A protein surface that mixes hydrophobic patches with charges of both signs poses a double problem: a binder has to cover the greasy parts without burying a charge that lacks a partner. The target here, a bacterial rhodanese domain-containing protein, presented such a surface to an antibody Fv. Every structure and outcome described below was computed, and none was measured.

Target sequence: MSNFLFVLSKDDNEALTRCCQFAKIAHSKGHHVDMFFIDGGVAWANKKRDFDTKTVTGDCPNDYLPYIVENEIKIGICTPCAKNRNMDEAKFFSNMQLDGGPHLIDMATEAKVFNF

Starting heavy and light variable domains: VH: QVQLLESGGKLVKPGGSLRLSCAASGFTFVQFPMIWIRQAPGKGLEWISYIGLTGGKKIYADSLMGRFTISRDNAKNSLYLQMNSLRTEDTAVYYCARLNISRKPGSTDPDDDDHWGQGTLVTVSS VL: DIVMTQSPLSLPVTPGEPASISCRSSQSVLRNNRNNYLEWYLQKPGQSPQLLIYLASNRASGVPDRFSGSGSGTDFTLKISRVEAEDAGVYYCMQNLQGSVTFGGGTKVEIK

A model of the two together, with the target as the first chain:
Amino acid sequence: MSNFLFVLSKDDNEALTRCCQFAKIAHSKGHHVDMFFIDGGVAWANKKRDFDTKTVTGDCPNDYLPYIVENEIKIGICTPCAKNRNMDEAKFFSNMQLDGGPHLIDMATEAKVFNF
Amino acid sequence: QVQLLESGGKLVKPGGSLRLSCAASGFTFVQFPMIWIRQAPGKGLEWISYIGLTGGKKIYADSLMGRFTISRDNAKNSLYLQMNSLRTEDTAVYYCARLNISRKPGSTDPDDDDHWGQGTLVTVSS
Amino acid sequence: DIVMTQSPLSLPVTPGEPASISCRSSQSVLRNNRNNYLEWYLQKPGQSPQLLIYLASNRASGVPDRFSGSGSGTDFTLKISRVEAEDAGVYYCMQNLQGSVTFGGGTKVEIK
């Protein structure tokens, strides 16, 4: 059992899809998984966005993100990143909460980190 | 427009089996857990079962004693209830419902409300 | 299971008068000291239940402001400030704290 941390920094559909895919895989193998969205990646906290657009490999965020929400895998949402984008916390998924850099670094200290 | 339409309710004999369906439209089906609820004639609402977004999490009311199985097909936007070993006390209108487990305070979006179907009648009688 | 107890079981009301319905849960439905996972439904004769209040105190879309919910933890109240004829039906409280769901026994509101 290992600790994994998946960090998404881009407002990019393929980046989100891969980030969620590998978080699901790590979790289904029995590892502990945390996630964190920073910069443009925070835009994906908005549950009203389109999560059905296919990547070039034929998959989409909704192939993986529902697993992450259902299993309550925590996703930290960078507070200044979200506030400067006027994001509405009422529109976040249930497993997503505003968070900050100190906690991100604490998690990274004990985890294998993937960046997207 | 959010729509939930149950089907499959009919008269069956005790000990029989029946499968109910719920067709969903007007929303992103995979984003919501789903439930079945029933209401016997002249009685209150009774929860039957819950299914999570992927179908990996399923919870049943203890009173069913393993006789019912909930499932979903996210590709077909459909929810199912397989009912086995039916008894006369299972006679009821069966509703499917959409829960919004991620709802936060202050949302005025109608898409965030819980929604119910119109129900389908199951009658278990000799 | 969390037992939900409603009172009164029957509530005759004169049009234009206020009404109040109580719901008590056997366990707290407050999660993380933040949200009470308690809903109120109205079932009019011959209809499916319709959502009135979510998270104990928030009106669902299209619900008139004469409906209000209050309470926290284990004790909850639905108030109708001025009852109208279309408010007749059976009112249910419901908890949905952890995926399992339980309903109160219902309160039948009759317009006199």

Numbering runs sequentially along each chain, without an antibody numbering scheme. Binder residues are labelled heavy or light, and all others belong to the target.

In the starting model, heavy CDR-H1 and CDR-H2 lay against a helical stretch from N62 to E70. Heavy CDR-H3 reached loops bearing K47, K48 and F93, while light R31 paired with E72. Each step was built on, and compared with, the best design so far, called the parent sequence.

## Step 1: heavy 30

Changing V to N at heavy position 30 was predicted to impair binding severely. The valine in CDR-H1 had rested against N62 and P66, and the variant could not be docked reliably. A polar amide was probably a poor replacement beside the hydrophobic proline ring.

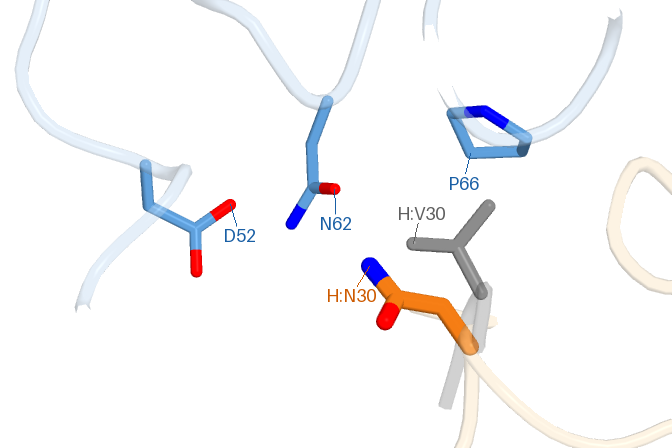
Heavy V to N at position 30 near D52, N62 and P66, with the old side chain gray, the new one orange and target residues blue. Only one of the repeated predictions is pictured each time, with dashes for its possible hydrogen bonds; the description keeps to bonds found in a majority of the models.

## Step 2: heavy 56 and 104

G to K at heavy position 56, together with K to A at heavy position 104, was predicted to impair binding greatly. The glycine backbone had hydrogen-bonded to E70, and the lysine had lain along A90 and F92. No dependable model of the complex emerged. Either crowding the CDR-H2 turn or shortening the lysine could have been responsible.

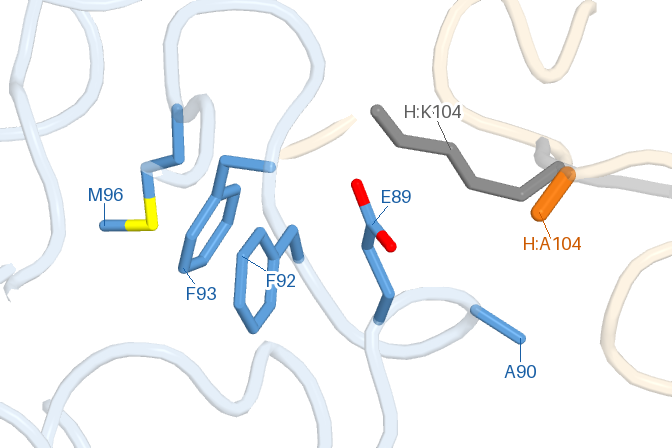
Heavy K to A at position 104, with E89, A90, F92, F93 and M96.

## Step 3: heavy 31

The substitution of Q to W at heavy position 31 was predicted to improve binding. Glutamine had only grazed the target, whereas tryptophan hydrogen-bonded to N62 and nestled against N62, L65, P66, V69 and F93. Its broad indole ring, which carries a hydrogen-bond donor, seemed well matched to a hydrophobic patch with a polar edge. This apparently outweighed some lost CDR-H2 contacts, including the bond from heavy G56 to E70. The variant became the parent sequence.

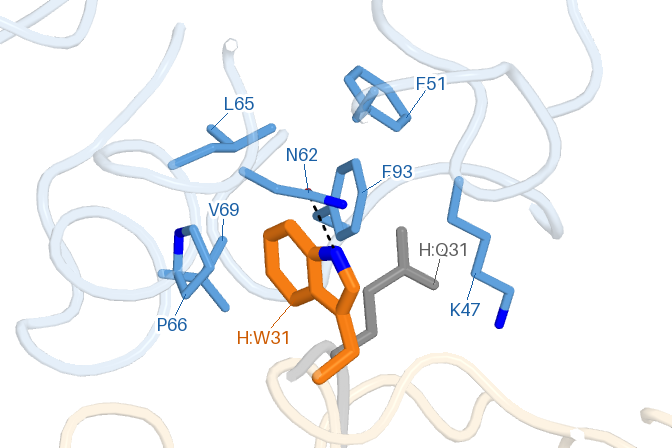
Heavy Q to W at position 31, among K47, F51, N62, L65, P66, V69 and F93.

## Step 4: heavy 53 and 54

Predicted binding was badly impaired by L to V at heavy position 53 with T to P at heavy position 54. The original residues had covered P66 and Y67 between them, and both had hydrogen-bonded to E70. The variant's placement was uncertain. Proline lacks threonine's hydroxyl and backbone NH, so it probably could not serve the carboxylate, although the shorter valine may also have contributed.

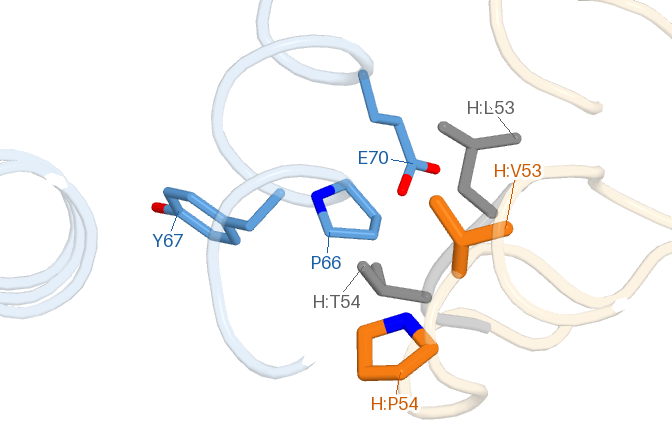
Heavy L to V at position 53 and T to P at position 54, beside P66, Y67 and E70.

## Step 5: heavy 58 and 107

K to I at heavy position 58 and S to D at heavy position 107 were together predicted to improve binding. Neither original residue had held a consistent contact, nor did the isoleucine. The aspartate formed a salt bridge with K47, and heavy D112 paired with K48. Matching these lysines with acids was the likeliest explanation, though the substitutions were not tested separately. Both were carried forward.

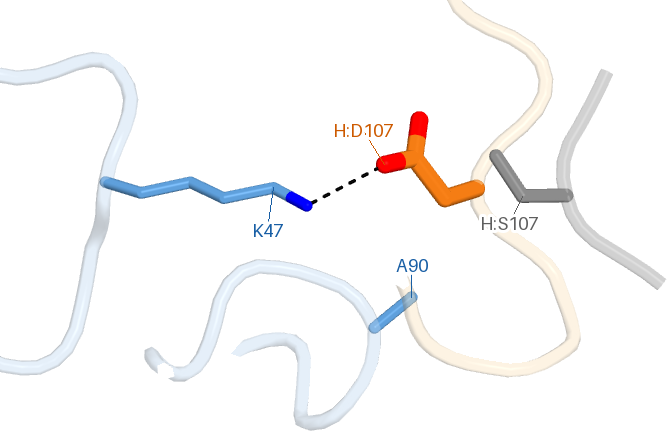
Heavy S to D at position 107, with K47 and A90.

## Step 6: heavy 33 and 108

With P to A at heavy position 33 and T to D at heavy position 108, binding was predicted to improve. Neither position engaged the target consistently, before or after. Nearby, heavy S102 gained a backbone-to-backbone hydrogen bond with S94, and heavy K104 also reached S94. An indirect adjustment of CDR-H3 was therefore plausible, and both substitutions entered the parent sequence.

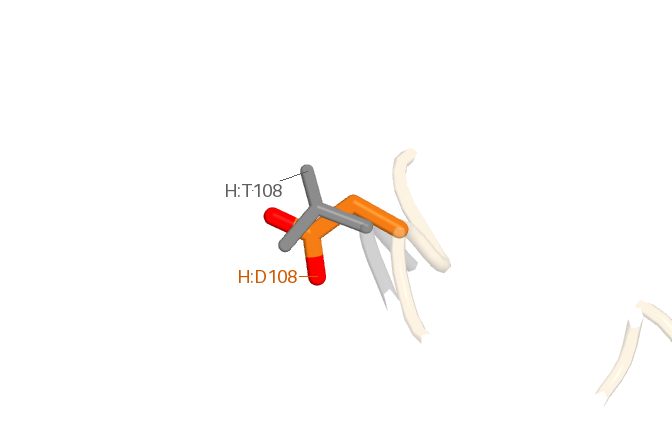
Heavy T to D at position 108, with no target residue close enough to draw.

## Step 7: heavy 104 and light 34

Combining K to E at heavy position 104 with R to W at light position 34 was predicted to impair binding. The lysine had stretched across A90, F92 and S94 and hydrogen-bonded to the M96 backbone. Glutamate, shorter and unable to donate that bond, kept only A90. The tryptophan lost the arginine's hydrogen bond to Q97, and heavy S102 lost its bond to S94. Either substitution could have accounted for the decline.

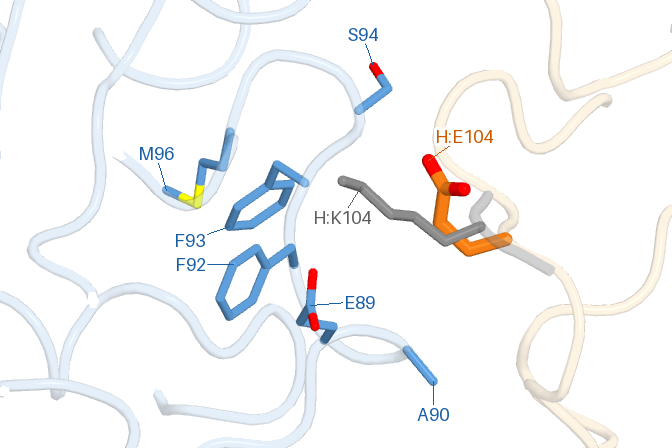
Heavy K to E at position 104, with E89, A90, F92, F93, S94 and M96.

## Step 8: light 96

N to F at light position 96 left predicted binding essentially unchanged. Neither side chain at this CDR-L3 position made lasting contact with the target, so the ring apparently had no target surface to cover. The parent sequence was retained.

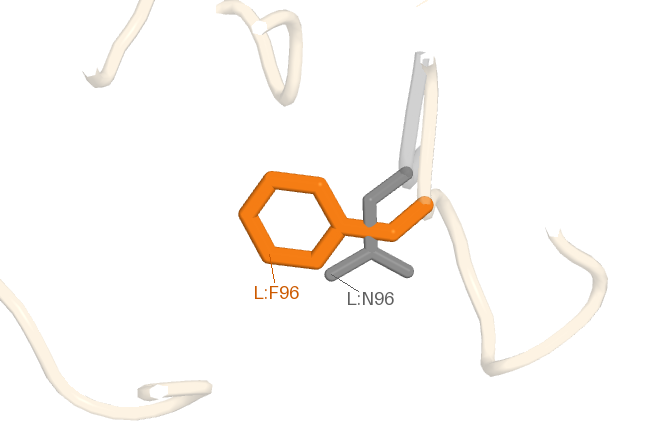
Light N to F at position 96, with no target residue within drawing range.

## Step 9: heavy 57 and 104

Two substitutions, K to Y at heavy position 57 and K to Y at heavy position 104, were predicted to impair binding sharply. Heavy position 57 merely brushed E70 in both versions. Heavy Y104 kept the lysine's contacts, including the M96 bond, and added E89 and F93, so the contacts did not explain the result. Removing positive charges near E70 and E89 may have been costly.

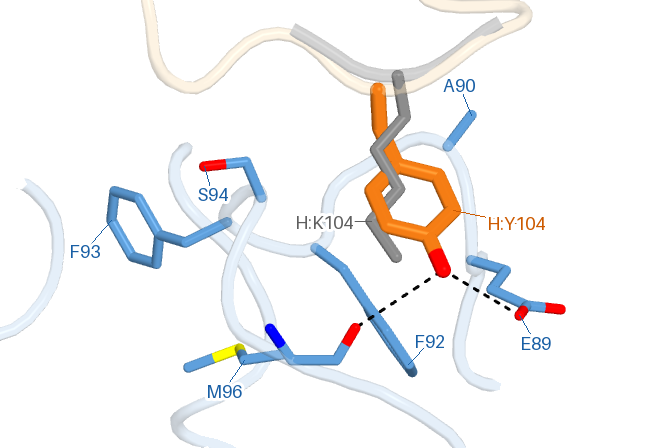
Heavy K to Y at position 104, alongside E89, A90, F92, F93, S94 and M96.

## Step 10: heavy 114, light 33 and 37

D to S at heavy position 114, N to D at light position 33 and Y to M at light position 37 were jointly predicted to improve binding. None of the original residues had a stable contact, and of the new ones only light D33 came near the target, skimming S94 and Q97. Light R31 traded its E72 salt bridge for contact with S94, light N32 hydrogen-bonded to E72, and heavy K104 reached F93. The benefit may have come from this resettling, but no single substitution could be credited. All three were kept.

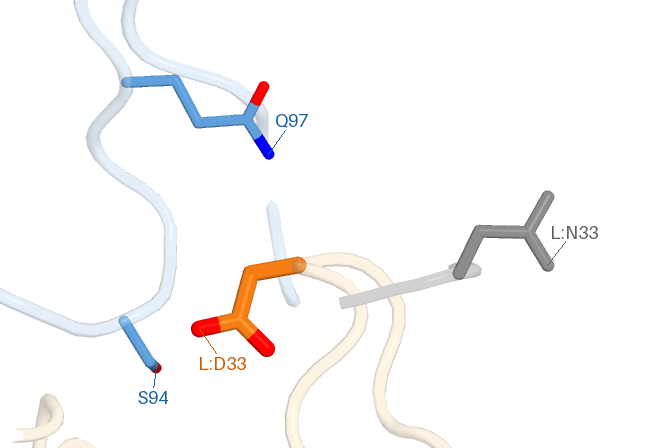
Light N to D at position 33 near S94 and Q97, with the old binder laid onto the new pose.

## Step 11: heavy 31 and 50

Binding was predicted to be heavily impaired by W to L at heavy position 31 with Y to R at heavy position 50. Leucine hardly reached the patch that tryptophan had filled and could not hydrogen-bond to N62. The arginine lost the tyrosine's marginal contact with E70. Taken with step 3, this suggested that heavy position 31 needed size as well as hydrophobicity, although the arginine's share remained unknown.

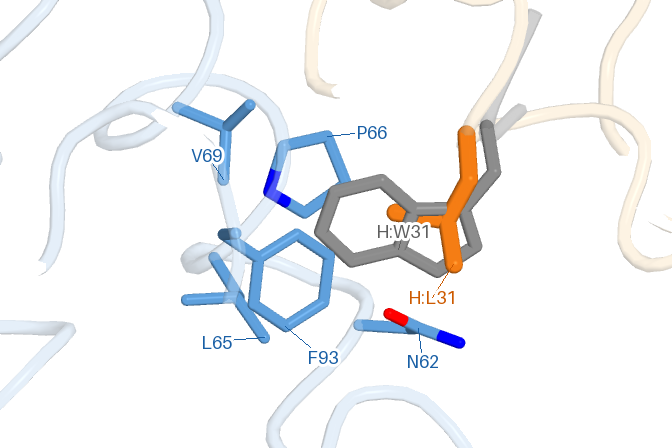
Heavy W to L at position 31, facing N62, L65, P66, V69 and F93.

## Step 12: heavy 105 and 107

P to S at heavy position 105, paired with D to G at heavy position 107, was predicted to impair binding substantially. The proline's faint contact with A90 disappeared, as did the aspartate's salt bridge with K47. Heavy I101 also left E70, and heavy K104 left F93. Besides removing a charge pair, the substitutions probably made CDR-H3 more flexible.

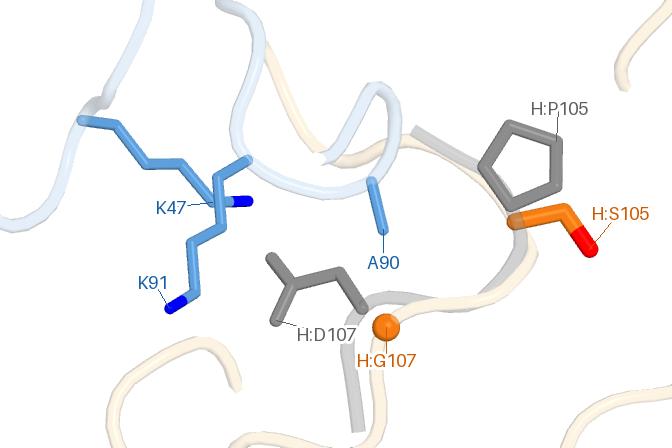
Heavy P to S at position 105 and D to G at position 107, with K47, A90 and K91.

## Step 13: heavy 30 and 103

A large impairment of binding was predicted for V to N at heavy position 30 with R to A at heavy position 103. Asparagine only skirted P66, where valine had sat snugly. The arginine had been peripheral to K47 and S94, and alanine stayed marginally near K47, but neighbouring heavy S102 lost its S94 bond. The result agreed with step 1, without ruling out a cost from the alanine.

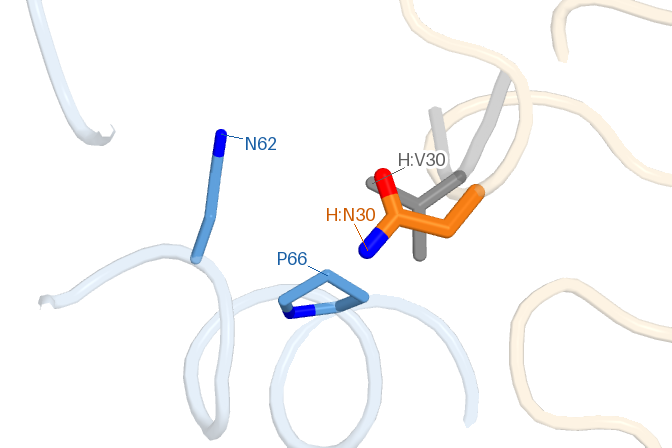
Heavy V to N at position 30, next to N62 and P66.

## Step 14: heavy 52 and 102

G to T at heavy position 52 and S to Y at heavy position 102 made little difference to predicted binding. Threonine added a hydrogen bond to E70, which glycine had scarcely reached. Tyrosine leaned on V69 and S94 but gave up the serine's backbone bonds to K47 and S94. Gains and losses seemed to cancel, and the parent sequence stood.

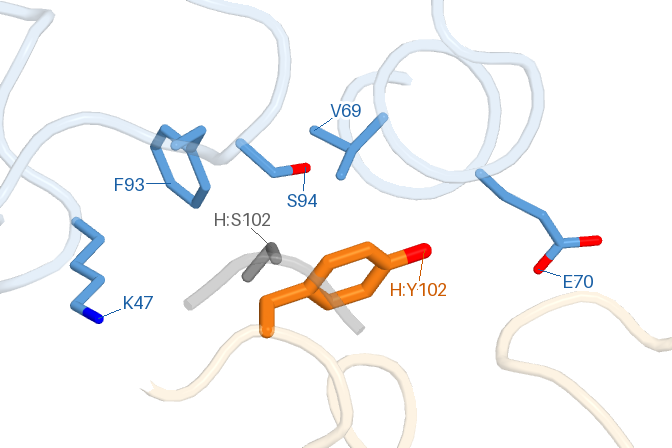
Heavy S to Y at position 102, with K47, V69, E70, F93 and S94.

## Step 15: light 31 and 98

R to M at light position 31 with Q to Y at light position 98 was predicted to impair binding. The arginine's contact with S94 and the glutamine's hydrogen bond to E72 were lost, and both replacements only glanced off E72. These less polar side chains probably suited the acidic edge poorly.

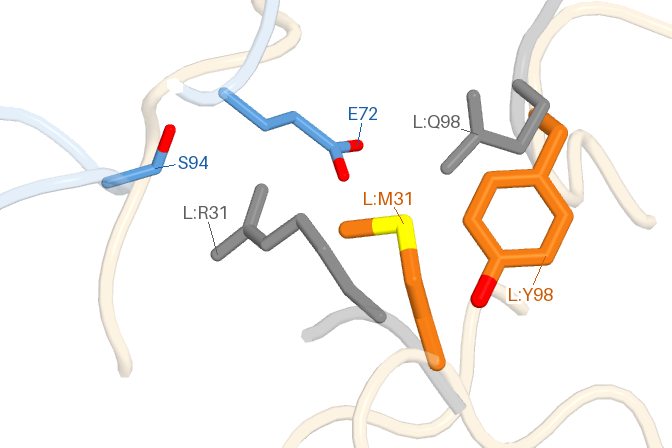
Light R to M at position 31 and Q to Y at position 98, with E72 and S94.

## The resulting design

The best design came from step 10 and combined the substitutions of steps 3, 5, 6 and 10. It was predicted to bind far better than the starting design, with a confidently modelled interface.

Final sequence: VH: QVQLLESGGKLVKPGGSLRLSCAASGFTFVWFAMIWIRQAPGKGLEWISYIGLTGGKIIYADSLMGRFTISRDNAKNSLYLQMNSLRTEDTAVYYCARLNISRKPGDDDPDDDSHWGQGTLVTVSS VL: DIVMTQSPLSLPVTPGEPASISCRSSQSVLRNDRNNMLEWYLQKPGQSPQLLIYLASNRASGVPDRFSGSGSGTDFTLKISRVEAEDAGVYYCMQNLQGSVTFGGGTKVEIK

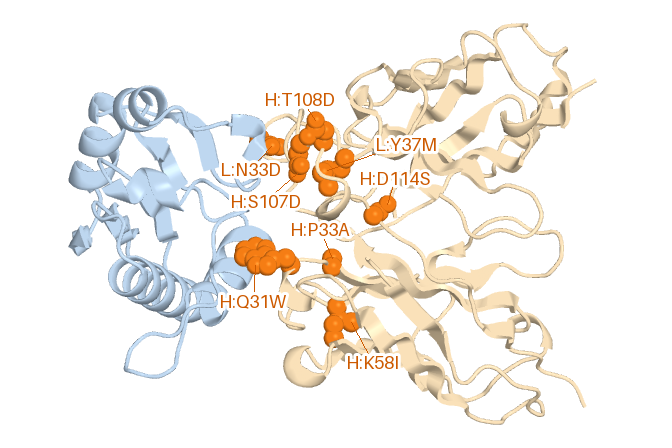
The whole final complex, with the target pale blue, the binder pale orange and side chains that differ from the start as orange spheres.

## What the target wanted

The predictions favored a large aromatic hydrogen-bond donor, tryptophan, at heavy position 31, covering L65, P66, V69 and F93 while bonding to N62. Beside it, P66 was better served by hydrophobic heavy V30 than by asparagine. These preferences had the firmest support, since each was tested alone.

Evidence from combined substitutions favored heavy L53 and T54 for covering the helix and hydrogen-bonding to E70, and polar light N32 and Q98 for E72. In CDR-H3, the models favored acids at heavy positions 107, 109 and 112 opposite K47 and K48, backbone hydrogen bonds from heavy position 102, and a long, positively charged lysine at heavy position 104.

The predictions argued against shrinking heavy W31, putting proline at heavy position 54, loosening CDR-H3, replacing heavy K104 or stripping polar partners from E72. Extra aromatic bulk was no general remedy: it paid off where it filled a hydrophobic patch and also met that patch's polar edge.